Designing a minibinder for a DUF3240 protein

The target is a DUF3240 domain-containing protein from Microlunatus, possibly just one domain of it. Its site consists mostly of two helical stretches and nearby loops, mixing hydrophobic side chains with arginines. All structures and outcomes here are model predictions, and experiments might show otherwise.

Target sequence: MSTAVTFTFVGPAAFARLLALRLTEEGLAPRYEPPAELRDDAGSLAMVQVAFTVGTNASAVGGVVEVVRNLATRYHGRFEIDDVQVQLGGPSGRRVP

Starting binder, 79 residues: SEKKRVLRRLWEIMRDYLSEKMVRRIFAFALKELRKNEDWTAEDVVWIFMQVVQAEVSSDEEKVDAILKALDKIFDEVQ

The predicted pose of the binder on its target:
């Protein structure tokens, strides 16, 4: 069965890549649209909202959610992970990416 | 201080991958960013450097990834 954990990264644009790296180190395959700009026009850190998707399966999904929540706790105050959701694919339903 | 120890560690790590000139440039930018906020911590130092490295070394994805992994280990140590 095809399952995904989705969430929204909110924070400095450069940290999106760090989050992806941490997820990859946990053995996960995160997907997200990399931010185009790491700095704003003033040279300060660009703040972004980026959707993440981590593909998994029904038996592993709880572990993925735990990893994501642990990372949210670890980076508390640096960036936020919002709207953690589990998307389930059904054998007769429309596909979920 | 812990902040000075972290900065020394960052210098040593980045010198393994980057020229001294590039490391000095990264340090100059990162310290300028850190001085914008007087309440910064050792974790903030690591965070700012991760961002500046990506901005300054964006043309060499493999080096950026290697440096980010090394910085990630320092982040674990300062928590």
């Amino acid at each position: 069965m095809s399952t995904a954990v989705t969430f929204t990264f909110v924070g400095p644009a450069a940290f999106a890549r760090l989050l992806a790296l941490r997820l990859t180190e946990e053995g996960l395959a995160p997907r997200y649209e990399p931010p185009a700009e790491l700095r704003d026009d003033a040279g300060s850190l660009a703040m972004v909202q980026v959707a993440f998707t981590v593909g998994t399966n029904a038996s592993a999904v709880g572990g993925v959610v735990e990893v994501v929540r642990n990372l949210a706790t670890r980076y508390h105050g640096r960036f936020e992970i919002d709207d953690v959701q589990v998307q389930l694919g059904g054998p007769s339903g429309r596909r979920v990416p | 201080s812990e902040k000075k120890r972290v900065l020394r560690r960052l210098w040593e790590i980045m010198r393994d991958y980057l020229s001294e000139k590039m490391v000095r440039r990264i340090f100059a930018f990162a310290l300028k960013e850190l001085r914008k906020n007087e309440d910064w911590t050792a974790e903030d130092v690591v965070w700012i450097f991760m961002q500046v490295v990506q901005a300054e070394v964006s043309s060499d994805e493999e080096k950026v990834d290697a440096i980010l992994k090394a910085l990630d280990k320092i982040f674990d140590e300062v928590q």

The binder initially meets the site mainly through helices 3 and 4. Each variant is built on, and compared with, the best design so far. Substitutions are always in the binder, and target residues are marked as such.

Does the I48T+K69L variant outperform the starting design at binding?

Prediction: Yes, it outperforms, and both substitutions are kept. In helix 4, leucine replaces lysine against target L21, plausibly a better hydrophobic match. In helix 3, I48 only grazes target L45, and threonine makes no lasting contact. Either change could be responsible.

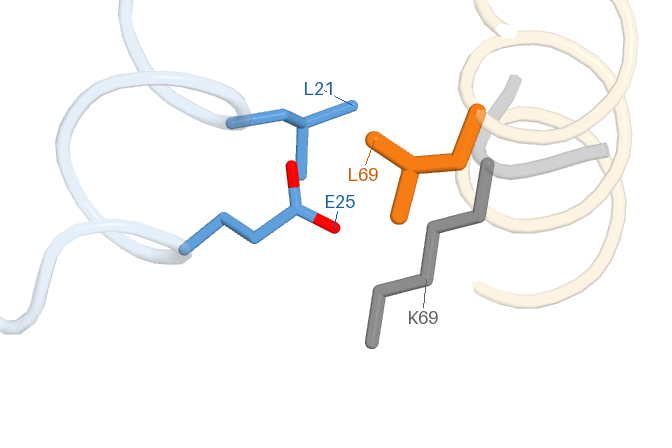
K69L near target L21 and E25, with the old side chain gray, the new one orange and target residues blue. These views use one predicted model apiece and draw its polar contacts as dashes; some don't hold up in repeat predictions, and the text doesn't count them.

What is the binding consequence of F29Y+Q54K?

Prediction: Greatly reduced binding. F29 in helix 2 rests on target R39, and Q54 in helix 3 hydrogen-bonds to the backbone of target A14. The variant has no reliable bound structure, so repulsion between lysine and nearby target R17 is only a possibility.

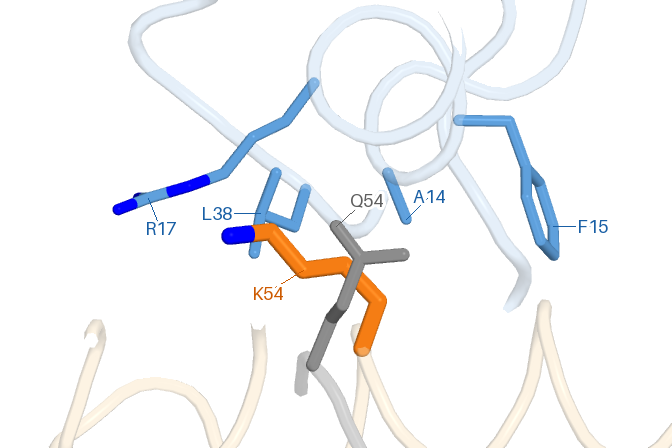
Q54K with target A14, F15, R17 and L38.

Does Q54H+S59D disrupt association with the target?

Prediction: No, association is promoted, and both are carried forward. Histidine trades the backbone hydrogen bond for packing against target A13, A14 and R17, a surface that may suit a flat ring. Loop position 59 has no persistent contact either way, though its contribution cannot be excluded.

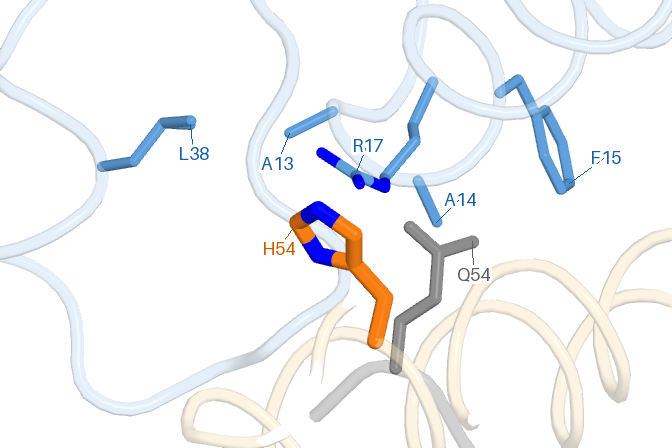
Q54H with target A13, A14, F15 and R17.

Would you estimate that L18V+F75Y strengthens, weakens or preserves binding?

Prediction: Weakens it greatly. The new tyrosine in helix 4 still lies against target Y75 and adds a hydrogen bond to target R78. Binder loop position 18 stays out of contact, while binder L68 loses target R17. These contacts hardly explain so large a drop.

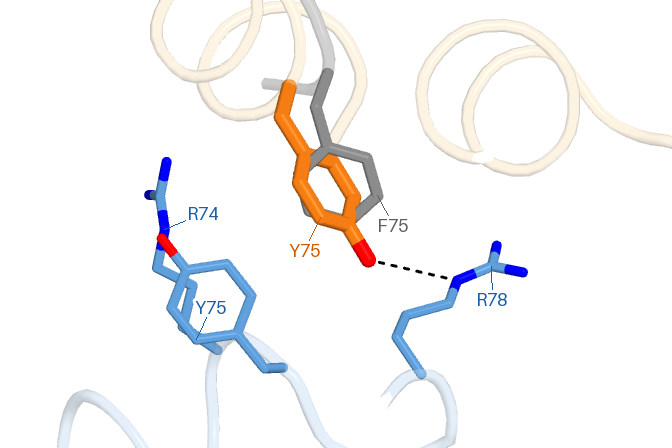
F75Y with target R74, Y75 and R78.

Does L68I+Q79L outperform the best design so far?

Prediction: No, it binds far less well. Isoleucine in helix 4 retains target R17 and L21 and adds target L18, but the terminal residue loses its faint touch on target R74, and binder F75 leaves target Y75. Isoleucine's branching close to the backbone may unsettle the helix's fit.

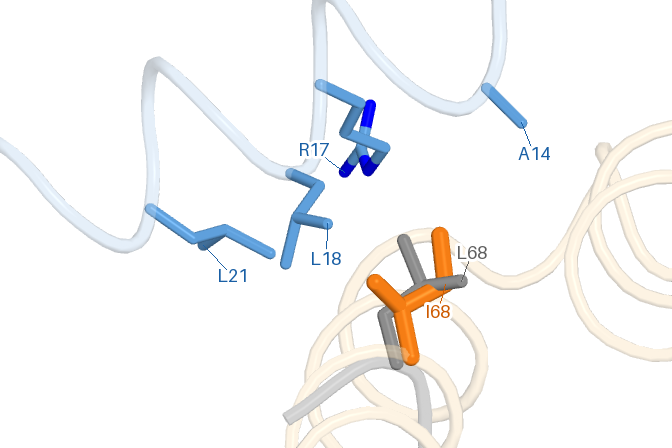
L68I with target R17, L18 and L21.

How does E43S+L69G affect binding?

Prediction: Sharply reduced binding. Serine in helix 3 turns a salt bridge with target R78 into a hydrogen bond. Glycine gives up leucine's packing on target L21 and E25, probably leaving a gap and loosening helix 4.

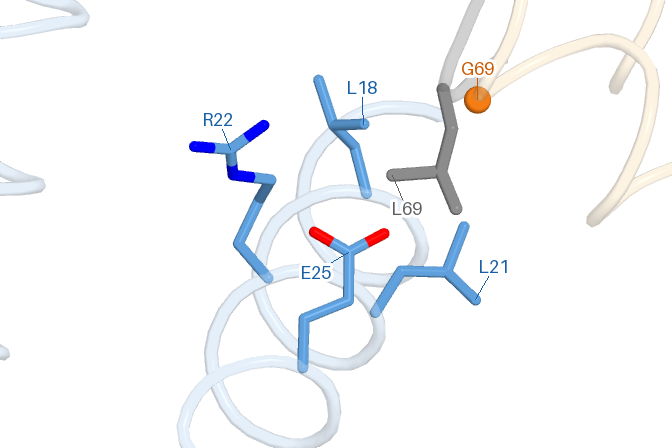
L69G with target L18, L21, R22 and E25.

Does D65I+D72M disrupt association?

Prediction: Yes, severely, and no dependable bound arrangement emerges. In helix 4, D65 forms a salt bridge with target R17, while D72 bridges target R22 and R74 and hydrogen-bonds to target Y75. Hydrophobic replacements presumably leave those arginines without charge partners.

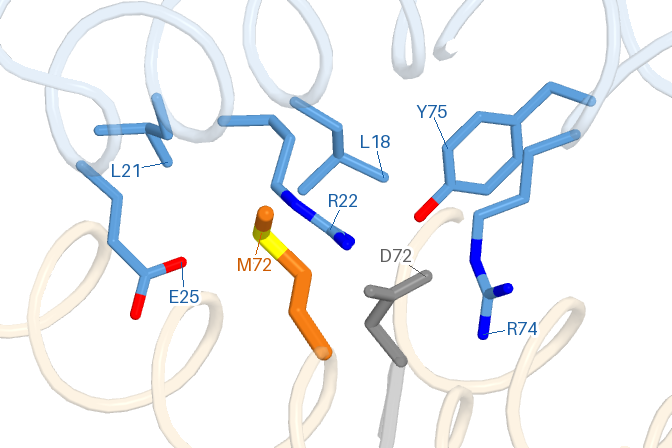
D72M with target R22, R74 and Y75.

What is your best estimate of binding with E33N+D72Y?

Prediction: Much weaker. Tyrosine hydrogen-bonds to target R22, R74 and Y75, but both of aspartate's salt bridges disappear, suggesting that neutral bonds are a poor substitute. Position 33 in helix 2 loses only marginal contact with target L45.

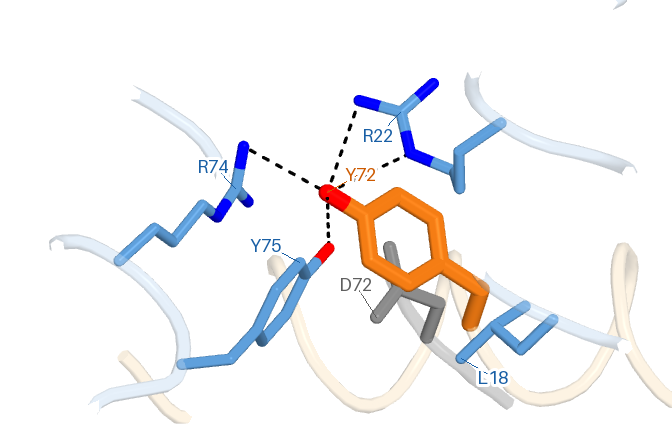
D72Y with target L18, R22, R74 and Y75.

Does L69F+D72E outperform the best design so far?

Prediction: No, it binds much more weakly. Glutamate keeps both salt bridges but loses the packing on target Y75 and the backbone hydrogen bond to target R74. Phenylalanine contacts target L21 and R22 instead of L21 and E25. Either larger side chain may spoil the fit.

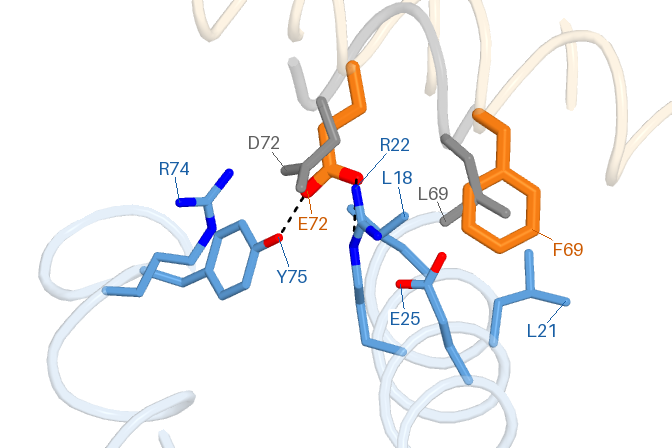
L69F+D72E with target L21, R22, E25, R74 and Y75.

What does D16R+D76G do to binding?

Prediction: Enhanced binding, so both substitutions stay. Position 16 in helix 1 has no regular target contact before or after. Glycine near the end of helix 4 surrenders a salt bridge with target R74 and now just brushes it. The contacts do not explain the gain, but that bridge appears dispensable.

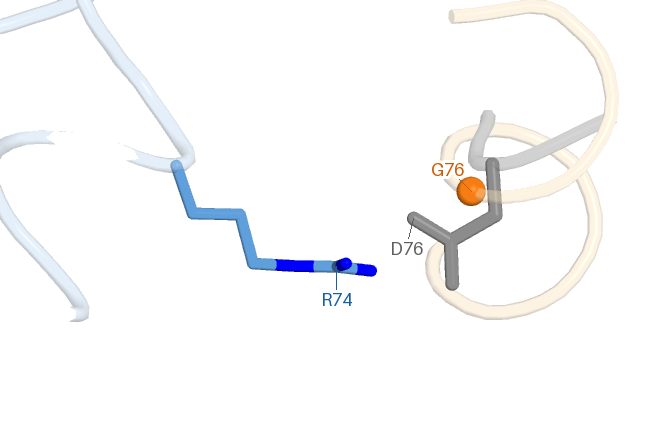
D76G with target R74.

Does E12R+F75Y disrupt association?

Prediction: No, association is essentially unaffected, and the pair is not adopted. Position 12 in helix 1 remains clear of the target. The new tyrosine keeps phenylalanine's contact with target Y75 but not with target R74. This points toward L18V in the earlier L18V+F75Y loss, although the surrounding design has since changed.

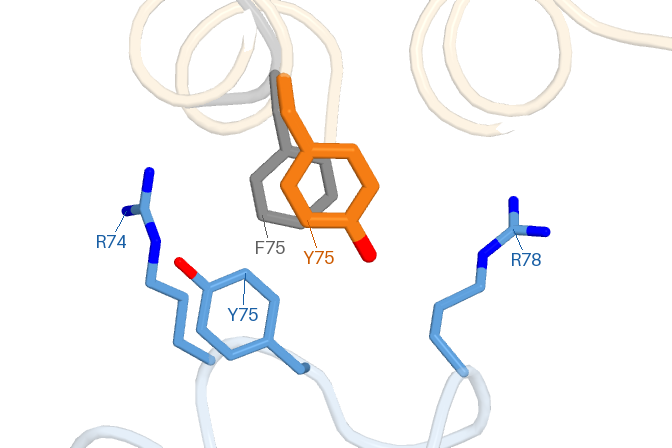
F75Y with target R74, Y75 and R78.

Would L10M+K73R strengthen, weaken or preserve binding?

Prediction: Weaken it. Neither position 10 in helix 1 nor position 73 in helix 4 holds a target contact before or after, so the interface offers no explanation.

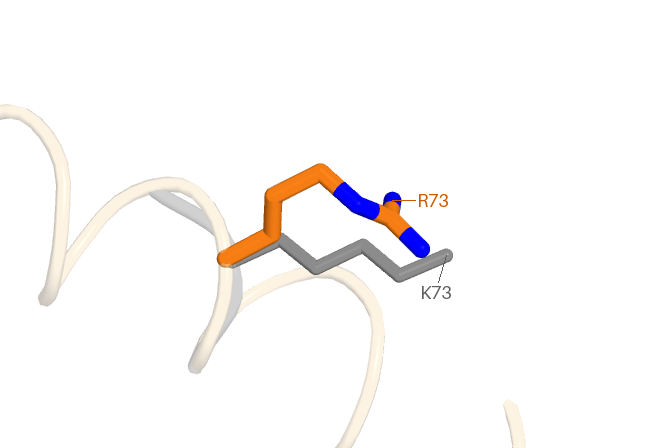
K73R, with no target residue near enough to draw.

Does S58A+F75Y outperform the best design so far?

Prediction: No, they perform alike, and the existing design stays. Loop position 58 remains off the interface, and tyrosine again contacts target Y75 while losing target R74. The extra hydroxyl seems to offer no advantage.

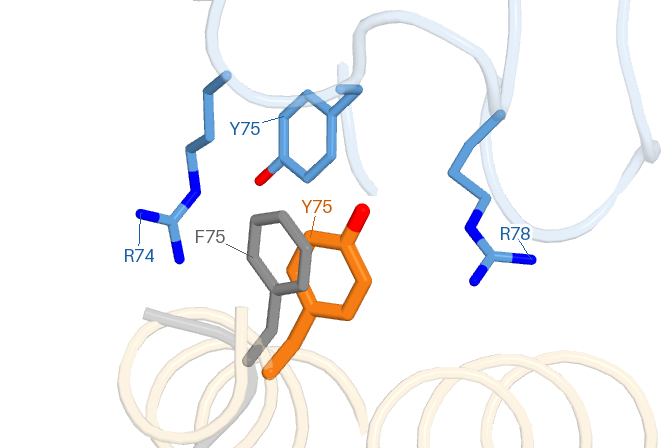
F75Y beside target R74, Y75 and R78.

What is the binding consequence of M50S+Q51N?

Prediction: Greatly reduced binding. Both shorter helix 3 residues still touch target F15, but position 50 loses target L18 and position 51 loses target P12. Covering this hydrophobic patch probably takes longer side chains.

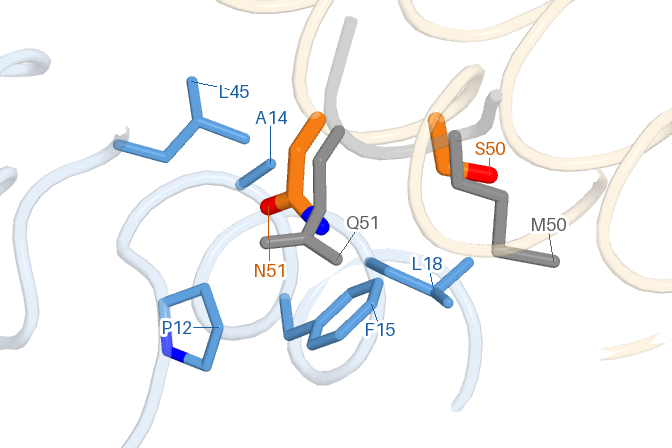
M50S+Q51N with target P12, F15, L18 and L45.

Does W47Y+L68Y disrupt association?

Prediction: Yes, heavily. In helix 3, tyrosine keeps tryptophan's contacts with target F15, Y75 and R78 but misses target L18. The tyrosine at 68 leaves target R17, packs on target L18 and L21, and hydrogen-bonds to the backbone of target A14. Its bulk may shift helix 4.

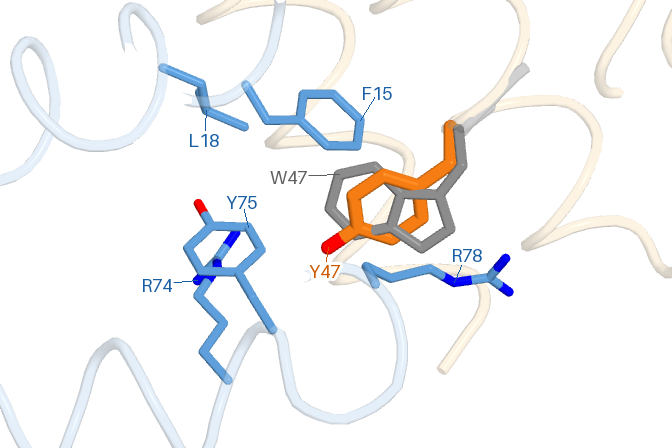
W47Y with target F15, L18, Y75 and R78.

Would you expect L68I+D72I to strengthen, weaken or preserve binding?

Prediction: Weaken it drastically, with no trustworthy bound structure. L68 normally rests on target R17 and L21, and isoleucine at 72 cannot form salt bridges with target R22 and R74. Each position has featured in earlier losses, so both may contribute.

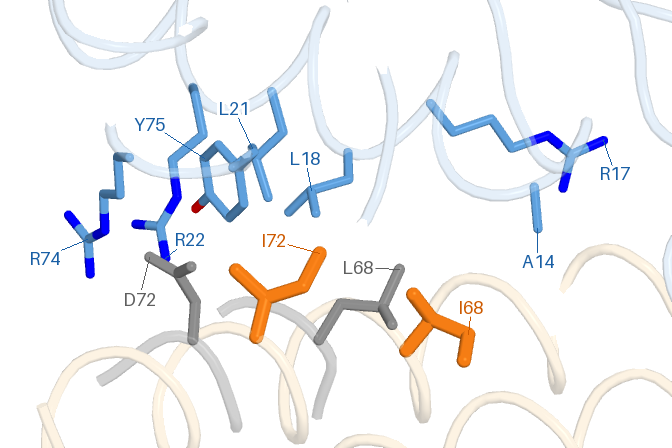
L68I+D72I with target R17, L21, R22, R74 and Y75.

Does E43A+W47Y outperform the best design so far?

Prediction: No, binding is about level, and neither is kept. Alanine drops the salt bridge with target R78. Tyrosine loses target L18 and Y75 but gains target P12 and a hydrogen bond to the backbone of target R78. This tolerance suggests that L69G and L68Y drove the earlier losses involving positions 43 and 47.

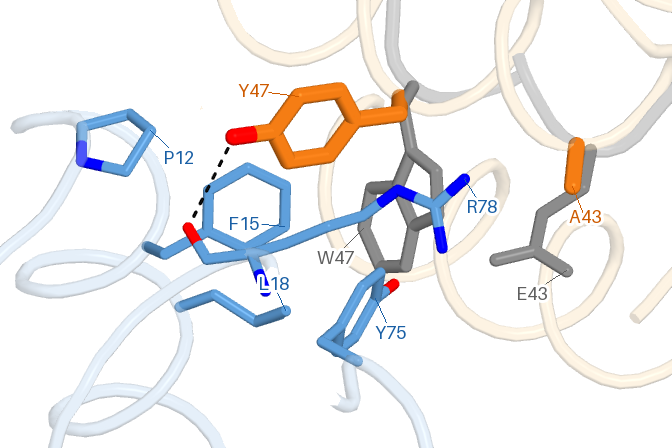
E43A+W47Y with target P12, F15, L18, Y75 and R78.

How does M50L+L69W affect binding?

Prediction: Greatly reduced binding. Leucine at 50 keeps target F15 but, like serine, misses target L18. Tryptophan adds target R22 to the contacts with target L21 and E25, while binder D72 stops packing on target Y75. Lost reach, crowding or both could be responsible.

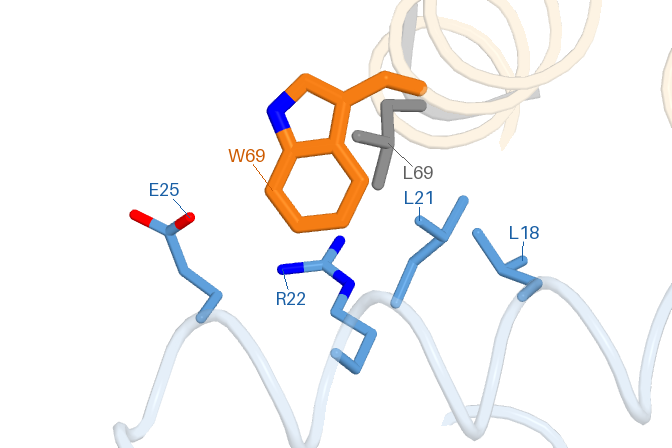
L69W with target L18, L21, R22 and E25.

The best design overall carries D16R+I48T+Q54H+S59D+K69L+D76G. It is predicted to bind far better than the start, with a confidently modelled interface.

Final binder: SEKKRVLRRLWEIMRRYLSEKMVRRIFAFALKELRKNEDWTAEDVVWTFMQVVHAEVSDDEEKVDAILLALDKIFGEVQ

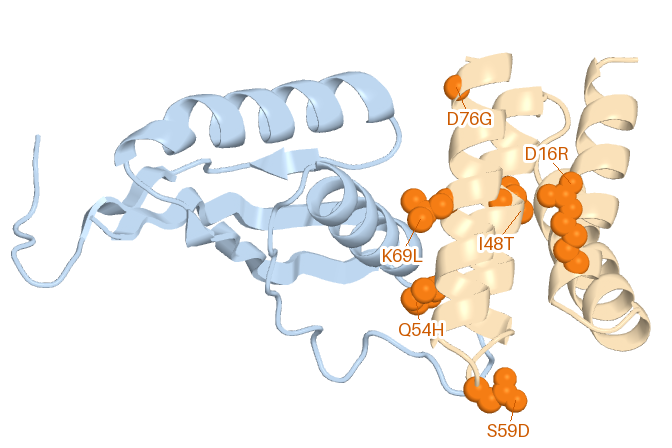
The final complex, with the target pale blue, the binder pale orange and side chains that differ from the start as orange spheres.

What does this target want from a binder? Because substitutions come in pairs, individual preferences remain inferences. In helix 4, the predictions favor a short acid, D72, between target R22 and R74, and D65 facing target R17. They favor leucines at 68 and 69 against target L21, with an aromatic residue at 75 against target Y75.

In helix 3, they favor a tryptophan or possibly a tyrosine at 47 and the long side chains of M50 and Q51 over the patch around target P12, F15 and L18. Histidine suits position 54, beside target A13, A14 and R17. Binder D44 pairs with target R78 but is never varied, while the salt bridges from binder positions 43 and 76 look optional.

The predictions argue against removing the charge at 72 or lengthening its side chain, shortening 50 and 51, and placing lysine at 54, isoleucine or tyrosine at 68, or glycine or a bulky ring at 69. Extra contacts alone are no assurance of better predicted binding.